The target is the bacterial transposase IS200 like protein.

Target sequence: MPYRLNPSYANQFYHIYNRGNNRENIFFESRNYLYFLQRLLEIFNNKIDLIAYCLMPNHYHLTVIPLNDGEIEKAMQKISTGYTRAINKSLNRTGHLFSGRYKSKLIPDDNYLIHLVRYIHLNPVRAGLVDRLEDWEFSSYRE

Starting binder sequence: MTLDEQFRLIEERAALLVERFRRGELSDDEAERLIREVVRRIAAANGLSDQYTAYIFYDPGQGIWVVAVRLRDEYRYFDFR

The two are predicted to dock like this:
């Protein structure tokens, strides 16, 4: 039997993450982070609730709730394609920006969700980018 | 086994599987599946087949495995660098 992809299910919590190809950066300057976040919010509008996020120079983490089955797949395809095109044009580059397809994991209960949200907000401190969680502009920690 | 002993065994077995992943012997999907099987087997051996969950992922950006386990009503979180 060929392996089937399982679609995302409405009203369940999902952890979405990806990284840059060859561990290279996917965000190069502040306007890149803001553009990615703007695209997320635009495409997610009335389809996916964004619960938490952290955008790191070479990877990102999101926690989300889709309002309908299959919304994550549609949204992330648009976001990844659009963002890659914008960055490639801006930096006069070609090829894949991301290492591969995003990862999506069902978060099975609230305790795992709470721990995961703490984990993703801590990433900038763990990476040595800032000393305090509130100092990383490109996460949902202050929100 | 007590719950603490079960969690300790899960951590020990998961650490060995993470090391195999680091040596390139397992893909991230294979390592996740094997760690999940460790949790299932230990829970089943201790009468908790219907009273456990696991949340396991590899963060490729940070290079960290996160292994979160519930046995009965207790949670443990293991990070492997």
């Amino acid at each position: 039997m060929p392996y089937r992809l399982n679609p995302s299910y409405a009203n369940q919590f999902y952890h979405i993450y990806n990284r840059g190809n060859n561990r290279e950066n996917i965000f190069f300057e502040s306007r890149n982070y803001l553009y990615f976040l703007q695209r997320l919010l635009e495409i997610f509008n009335n389809k996916i609730d964004l619960i938490a996020y952290c955008l790191m120079p070479n990877h990102y983490h999101l926690t989300v709730i889709p309002l309908n089955d299959g919304e994550i797949e549609k949204a992330m395809q648009k976001i990844s394609t659009g963002y890659t095109r914008a960055i490639n044009k801006s930096l006069n580059r070609t090829g894949h920006l991301f290492s591969g397809r995003y990862k999506s994991k069902l978060i099975p209960d609230d305790n795992y969700l709470i721990h995961l949200v703490r984990y993703i907000h801590l990433n900038p401190v763990r990476a040595g980018l800032v000393d305090r969680l509130e100092d990383w502009e490109f996460s949902s920690y202050r929100e | 086994m007590t719950l603490d002993e079960q969690f300790r065994l899960i951590e020990e077995r998961a650490a060995l599987l993470v090391e195999r992943f680091r040596r390139g012997e397992l893909s991230d999907d294979e390592a996740e599946r094997l760690i999940r099987e460790v949790v299932r087997r230990i829970a089943a051996a201790n009468g908790l087949s219907d009273q456990y969950t696991a949340y396991i992922f590899y963060d490729p950006g940070q290079g960290i495995w996160v292994v979160a386990v519930r046995l009965r009503d207790e949670y443990r979180y293991f990070d492997f660098r």

All structures here were modeled, and every statement about binding is a prediction drawn from those models, not a measurement.

The first mutant changed the binder's D to N at position 59, Q to R at position 62 and V to D at position 69. D59 had hydrogen-bonded to target H61 and Y119, Q62 to target N123, and V69 had grazed target Y112. Predicted affinity decreased sharply. The complex could not be modeled reliably, so no single change could be blamed.

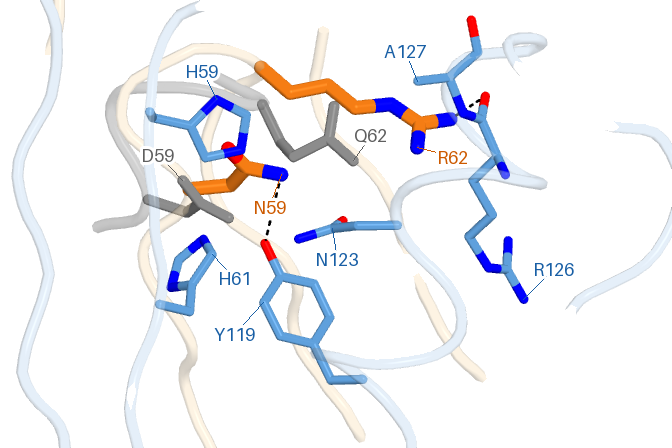
D to N at position 59 and Q to R at position 62 near target H61, Y119 and N123, with old side chains gray, new ones orange and target residues blue. Dashes in these pictures mark polar contacts in a single prediction; the text goes by what most predictions agree on, which may be fewer bonds.

Next came F to Y at position 57, in the binder's first strand, where the ring lay against target H15, Y17, L116 and Y119. This mutant was expected to be a weaker binder. The tyrosine kept all but the Y17 contact and made no hydrogen bond, suggesting that its hydroxyl was poorly accommodated in this largely hydrophobic patch.

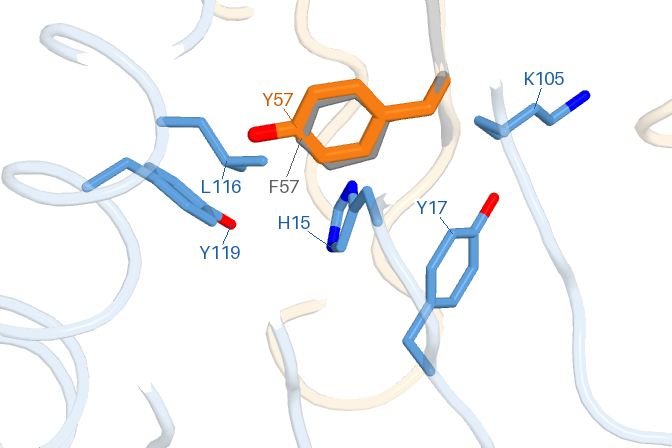
F to Y at position 57, with target H15, Y17, L116 and Y119.

R to P at position 81 replaced the binder's last residue, whose positive charge sat near target R126. The change was predicted to be tolerated, and the starting design remained the running best. Proline made no lasting contact, and binder T53 lost its packing against target Y112. Relieving the repulsion apparently offered little at this chain end.

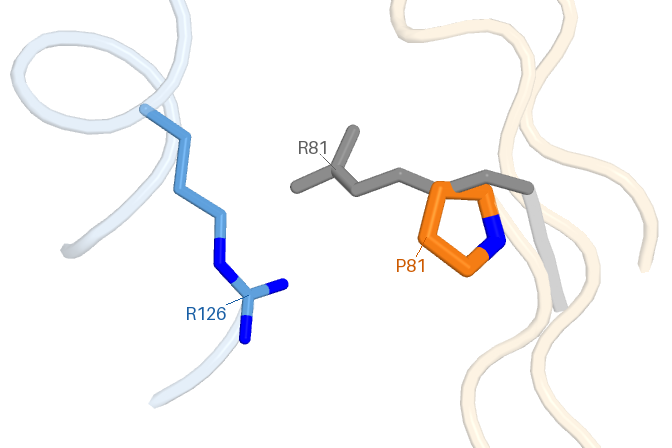
R to P at position 81, with target R126.

A to G at position 68 removed a methyl group that rested on target Y112 from the binder's second strand. Predicted affinity increased, and this mutant became the running best. Glycine hardly reached Y112, while a hydrogen bond to target N111 passed from binder Y75 to Y77. The extra room may have let the sheet settle more comfortably around Y112.

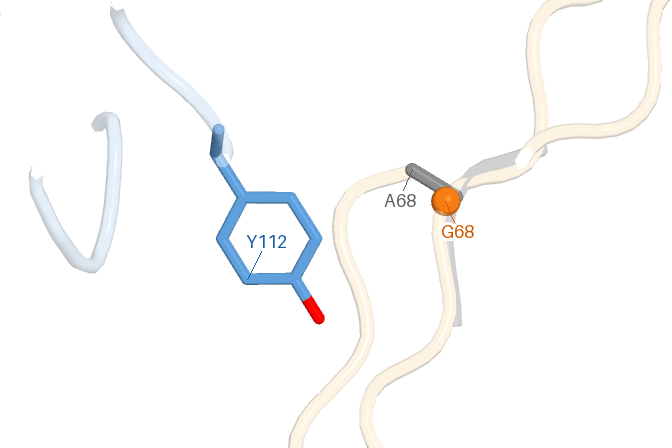
A to G at position 68, with target Y112.

The next mutant combined D to L at position 28, D to M at position 59 and Y to H at position 77. D28 had formed a salt bridge with target K103, D59 had bonded to H61 and Y119, and Y77 had bonded to N111 while covering Y112 and H115. It was expected to be a much weaker binder. No dependable model of the complex emerged, perhaps because several polar anchors were disturbed together.

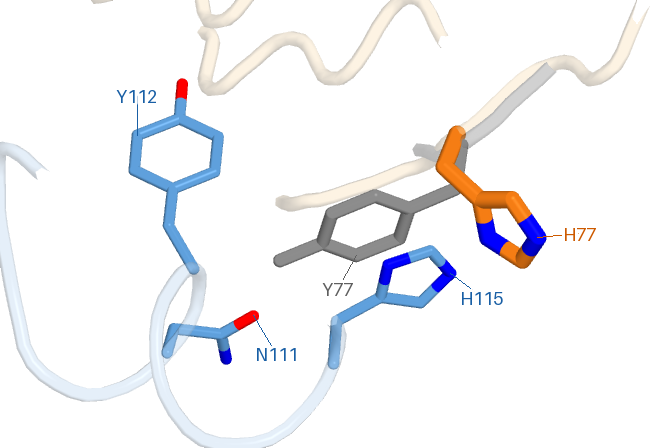
Y to H at position 77, overlaid on the earlier design's pose, with target N111, Y112 and H115.

R to E at position 13 was tested with I to V at position 56 and G to A at position 68. R13 lay away from the interface, while I56 and G68 only brushed target K105 and Y112, respectively. The set was predicted to be damaging. Positions 13 and 56 gained no contacts, but alanine again pressed on Y112 and the N111 bond returned to binder Y75. Undoing the earlier gain was the simplest explanation, though the other changes may have contributed.

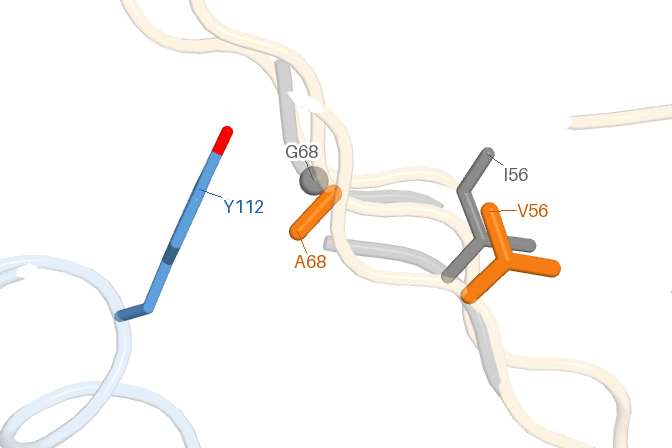
G to A at position 68 and I to V at position 56, with target Y112.

Y to A at position 77 removed the third-strand ring that covered target Y112 and H115 and bonded to N111. Predicted affinity decreased steeply. Alanine reached only H115, and binder Y75 left target D109 for H115. A new salt bridge from binder R70 to D109 did not compensate, so the ring's broad contact probably mattered.

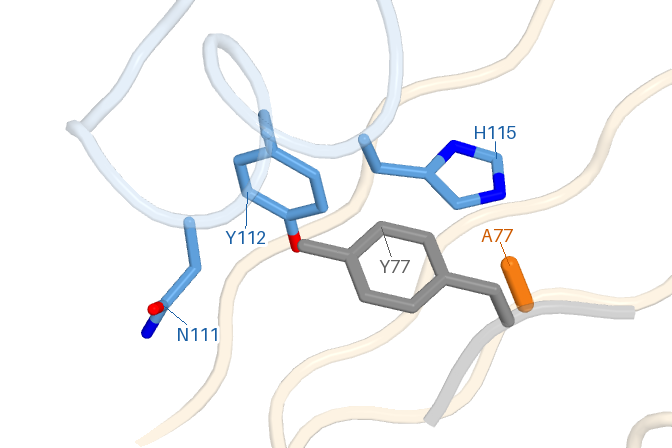
Y to A at position 77, with target N111, Y112 and H115.

Another mutant changed Y to W at position 55, Y to Q at position 75 and Y to L at position 77. Y55 had bonded to target H15 and lain along K105, I107, P108 and Y112, while Y75 had bonded to D109 and Y77 to N111. The combination was predicted to be severely damaging. Its placement on the target was uncertain, plausibly because all these tyrosines had helped enclose Y112.

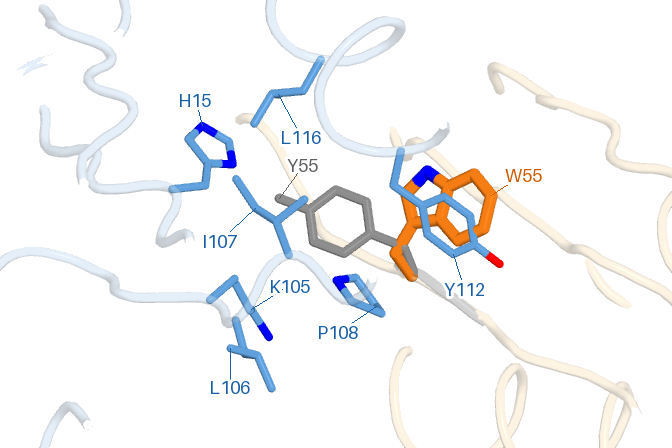
Y to W at position 55, overlaid on the earlier design's pose, with target H15, K105, I107, P108 and Y112.

A to S at position 54 came with Y to F at position 58 and D to V at position 79. A54 had skimmed target P108 and Y112, Y58 had skimmed Y17, and D79 had formed a salt bridge with R126. Predicted affinity was essentially unchanged, and the running best stood. Positions 54 and 58 stayed peripheral, the salt bridge disappeared, and binder I64 gained contact with target Y119. The bridge was either dispensable or offset.

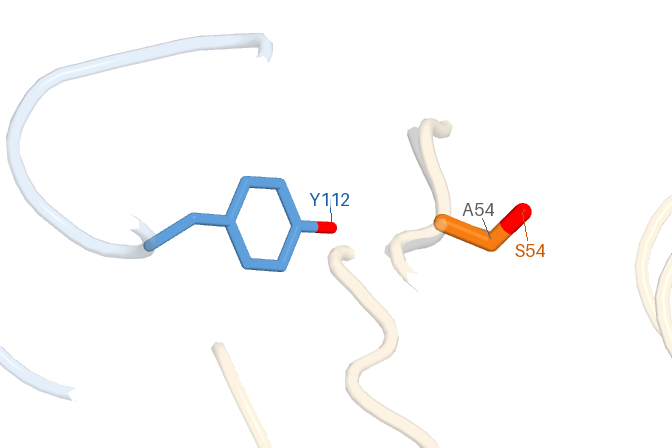
A to S at position 54, with target Y112.

T to F at position 53 replaced a residue that touched target Y112 and hydrogen-bonded to it through both backbone and side chain. A far weaker binder was expected. Phenylalanine kept the backbone bond and leaned on P108 and Y112, but lacked the hydroxyl. The lost bond, the added bulk or both were likely responsible.

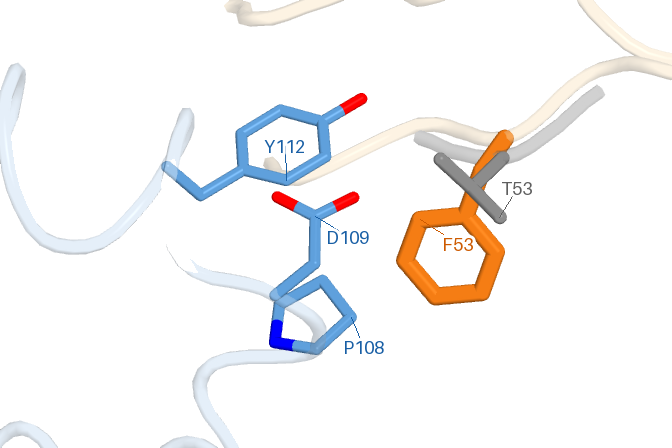
T to F at position 53, with target P108, D109 and Y112.

The following mutant changed Q to Y at position 62, V to F at position 66 and Y to F at position 75. The old residues had bonded to target N123, touched Y119 and bonded to D109, respectively. Predicted affinity decreased greatly. Y62 extended to target R126 and A127 and F66 to H115, but F75 could not bond to D109. Binder Y55 traded target P108 for L116, and D59 lost packing against H61, hinting that the larger rings displaced the sheet.

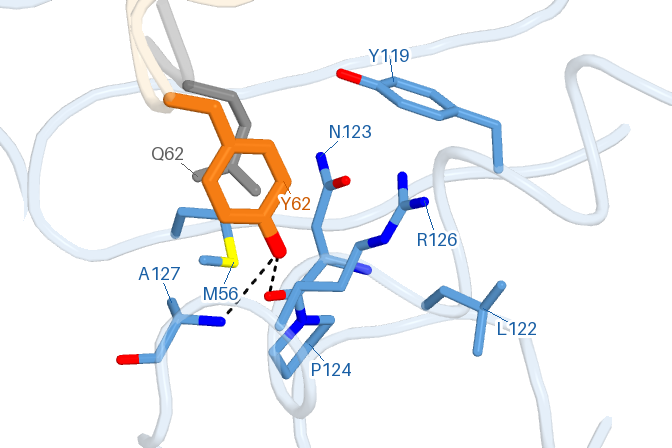
Q to Y at position 62, with target N123, R126 and A127.

T to S at position 53, F to Y at position 57 and Y to V at position 77 were then combined. T53 and Y77 had both contacted target Y112, and F57 had occupied the patch around L116 and Y119. Together they were predicted to be highly damaging. Serine kept its hydrogen bonds but not its packing, Y57 lost target K105, and valine reached only H115. Thinner cover over Y112 probably compounded the cost of Y57.

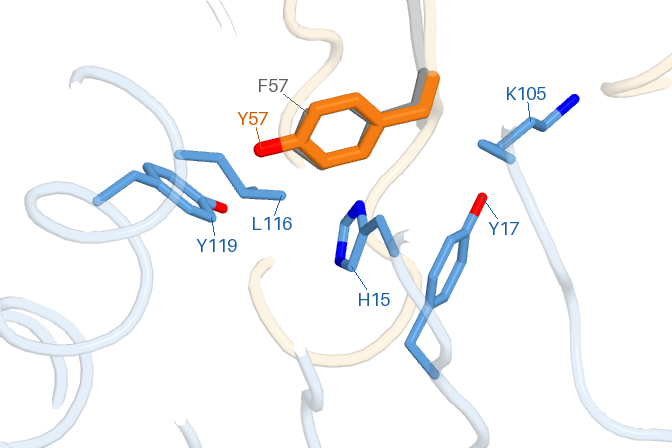
F to Y at position 57, with target H15, Y17, K105, L116 and Y119.

D to E at position 28 accompanied Q to M at position 62 and Y to F at position 77. D28 had paired with target K103, Q62 had bonded to N123, and Y77 had bonded to N111 beside Y112 and H115. This mutant was expected to be a stronger binder and became the running best. E28 kept the salt bridge, although binder D29 lost its own. M62 spread across target H59, N123, R126 and A127, and F77 still covered Y112 and H115.

Elsewhere in the binder, Y75 regained the N111 bond, I56 formed a backbone bond to target K105, and I64 met Y119. Methionine's flexible reach may have helped, but no change was tested alone.

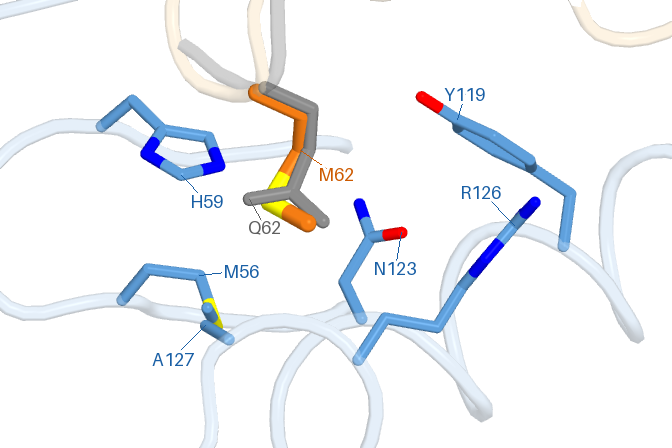
Q to M at position 62, with target H59, N123, R126 and A127.

The next changes were Y to W at position 55, I to A at position 64 and F to L at position 77. Y55 had bonded to target H15, I64 had touched Y119, and F77 had spanned Y112 and H115. Predicted affinity decreased substantially. Tryptophan reached L116 and bonded to the L106 backbone instead of H15, alanine scarcely met Y119, and leucine lost Y112. As with alanine and valine, a residue without a ring seemed insufficient at position 77.

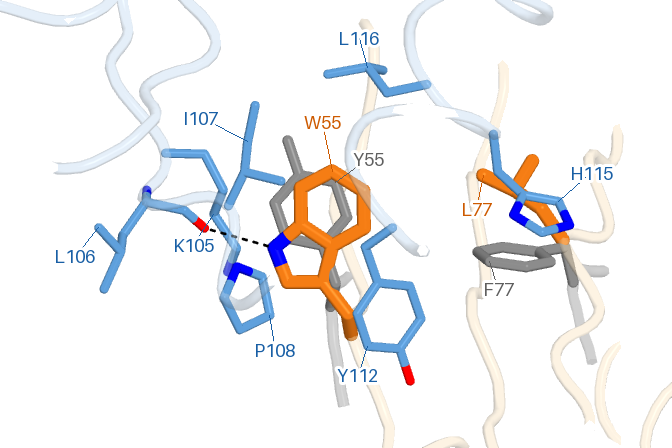
Y to W at position 55 and F to L at position 77, with target L106, Y112, H115 and L116.

A to G at position 54 trimmed a residue that only grazed target P108 and Y112. This was predicted to be neutral and was not carried forward. Glycine was just as marginal, suggesting that the methyl group contributed little.

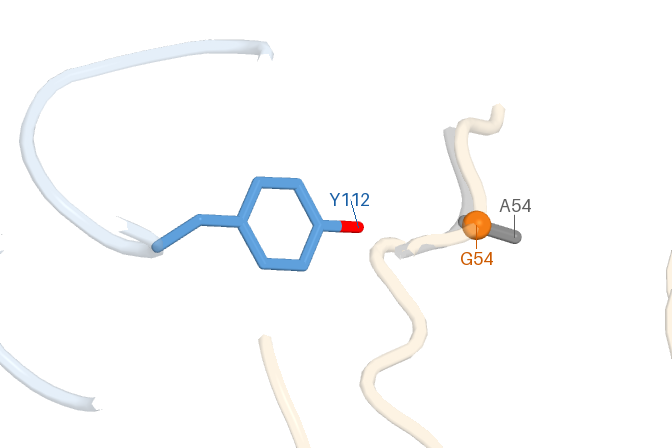
A to G at position 54, with target Y112.

M to W at position 62 altered the loop residue lying across target H59, N123, R126 and A127. The result was expected to be a much weaker binder. Tryptophan bonded to N123 but lost H59, while binder I56 lost its K105 bond and D59 its packing against H61. The rigid ring may have shifted the first strand.

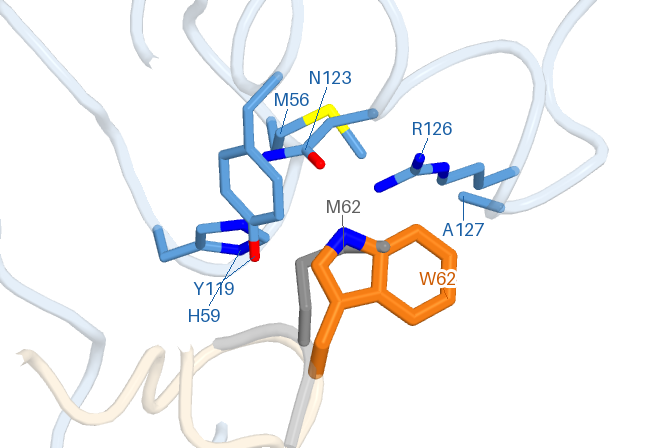
M to W at position 62, with target H59, N123, R126 and A127.

E to Q at position 32 neutralized a residue in the binder's second helix that formed a salt bridge with target K105. Predicted affinity decreased. Glutamine made only glancing contact, and the backbone bond from binder I56 to K105 also vanished. Since the size was similar, the charge was probably what counted.

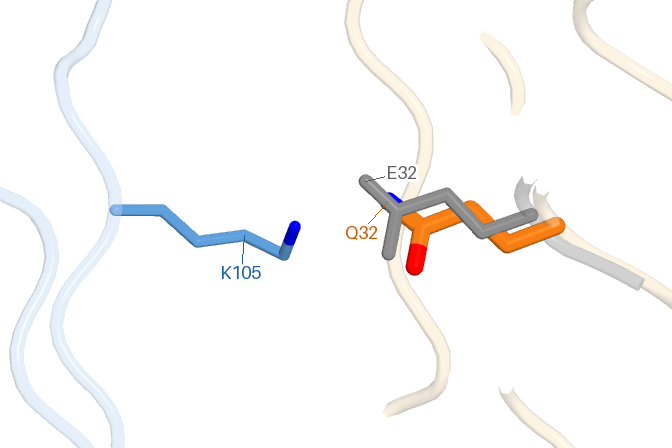
E to Q at position 32, with target K105.

E to G at position 28 was joined by F to Y at position 57 and M to I at position 62. E28 had paired with target K103, F57 had touched H15, L116 and Y119, and M62 had reached from H59 to A127. The set was predicted to be strongly damaging. Glycine lost the salt bridge, isoleucine met only Y119 and R126, and Y57 added Y17 and K105. Any of these changes could have contributed.

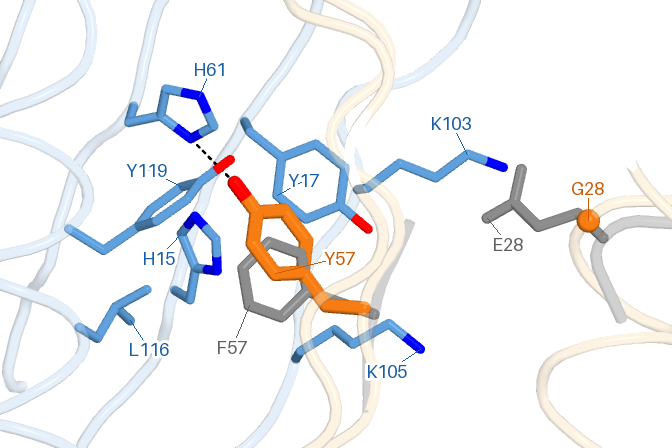
F to Y at position 57 and E to G at position 28, with target H15, Y17, K103, K105, L116 and Y119.

P to K at position 60 was combined with Y to F at position 75 and R to E at position 81. P60 had contacted target Y17 and R19, Y75 had bonded to D109 and N111, and R81 had sat near R126. A weaker binder was expected. Lysine lost Y17 and the backbone bond to R19, and F75 kept its packing but no hydrogen bonds. These losses apparently outweighed a new salt bridge from E81 to target R126.

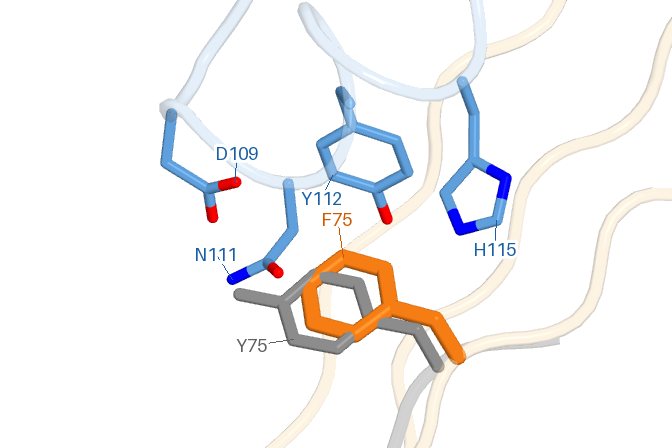
Y to F at position 75, with target D109, N111 and Y112.

The best design overall carried A to G at position 68, D to E at position 28, Q to M at position 62 and Y to F at position 77. Its interface was modeled with confidence, and it was expected to be a much stronger binder than the start.

Final binder sequence: MTLDEQFRLIEERAALLVERFRRGELSEDEAERLIREVVRRIAAANGLSDQYTAYIFYDPGMGIWVVGVRLRDEYRFFDFR

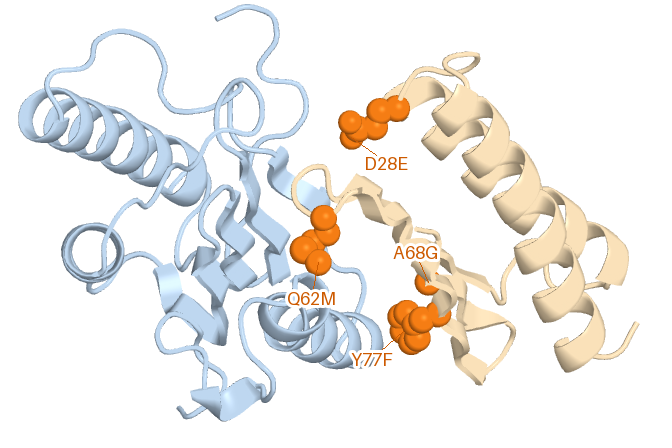
The final complex, with the target pale blue, the binder pale orange and side chains that differ from the start as orange spheres.

The predictions favored a binder sheet fitted closely around target Y112, with threonine at position 53, glycine at 68 and phenylalanine or tyrosine at 77. Tyrosines at 55 and 75 supplied bonds to target H15, D109 and N111, and were replaced only in combined mutants, all predicted to be weaker. The target's L116 and Y119 patch favored phenylalanine at 57, beside the D59 bonds to H61 and Y119. Flexible methionine at 62 suited the surface around target N123, and acidic residues at 28 and 32 matched target K103 and K105.

The models argued against bulky rings at 53 or 62, a hydroxyl on the ring at 57, losing the ring at 77 and neutralizing position 32. Binder positions 54, 58, 79 and 81 appeared more forgiving of the changes tried.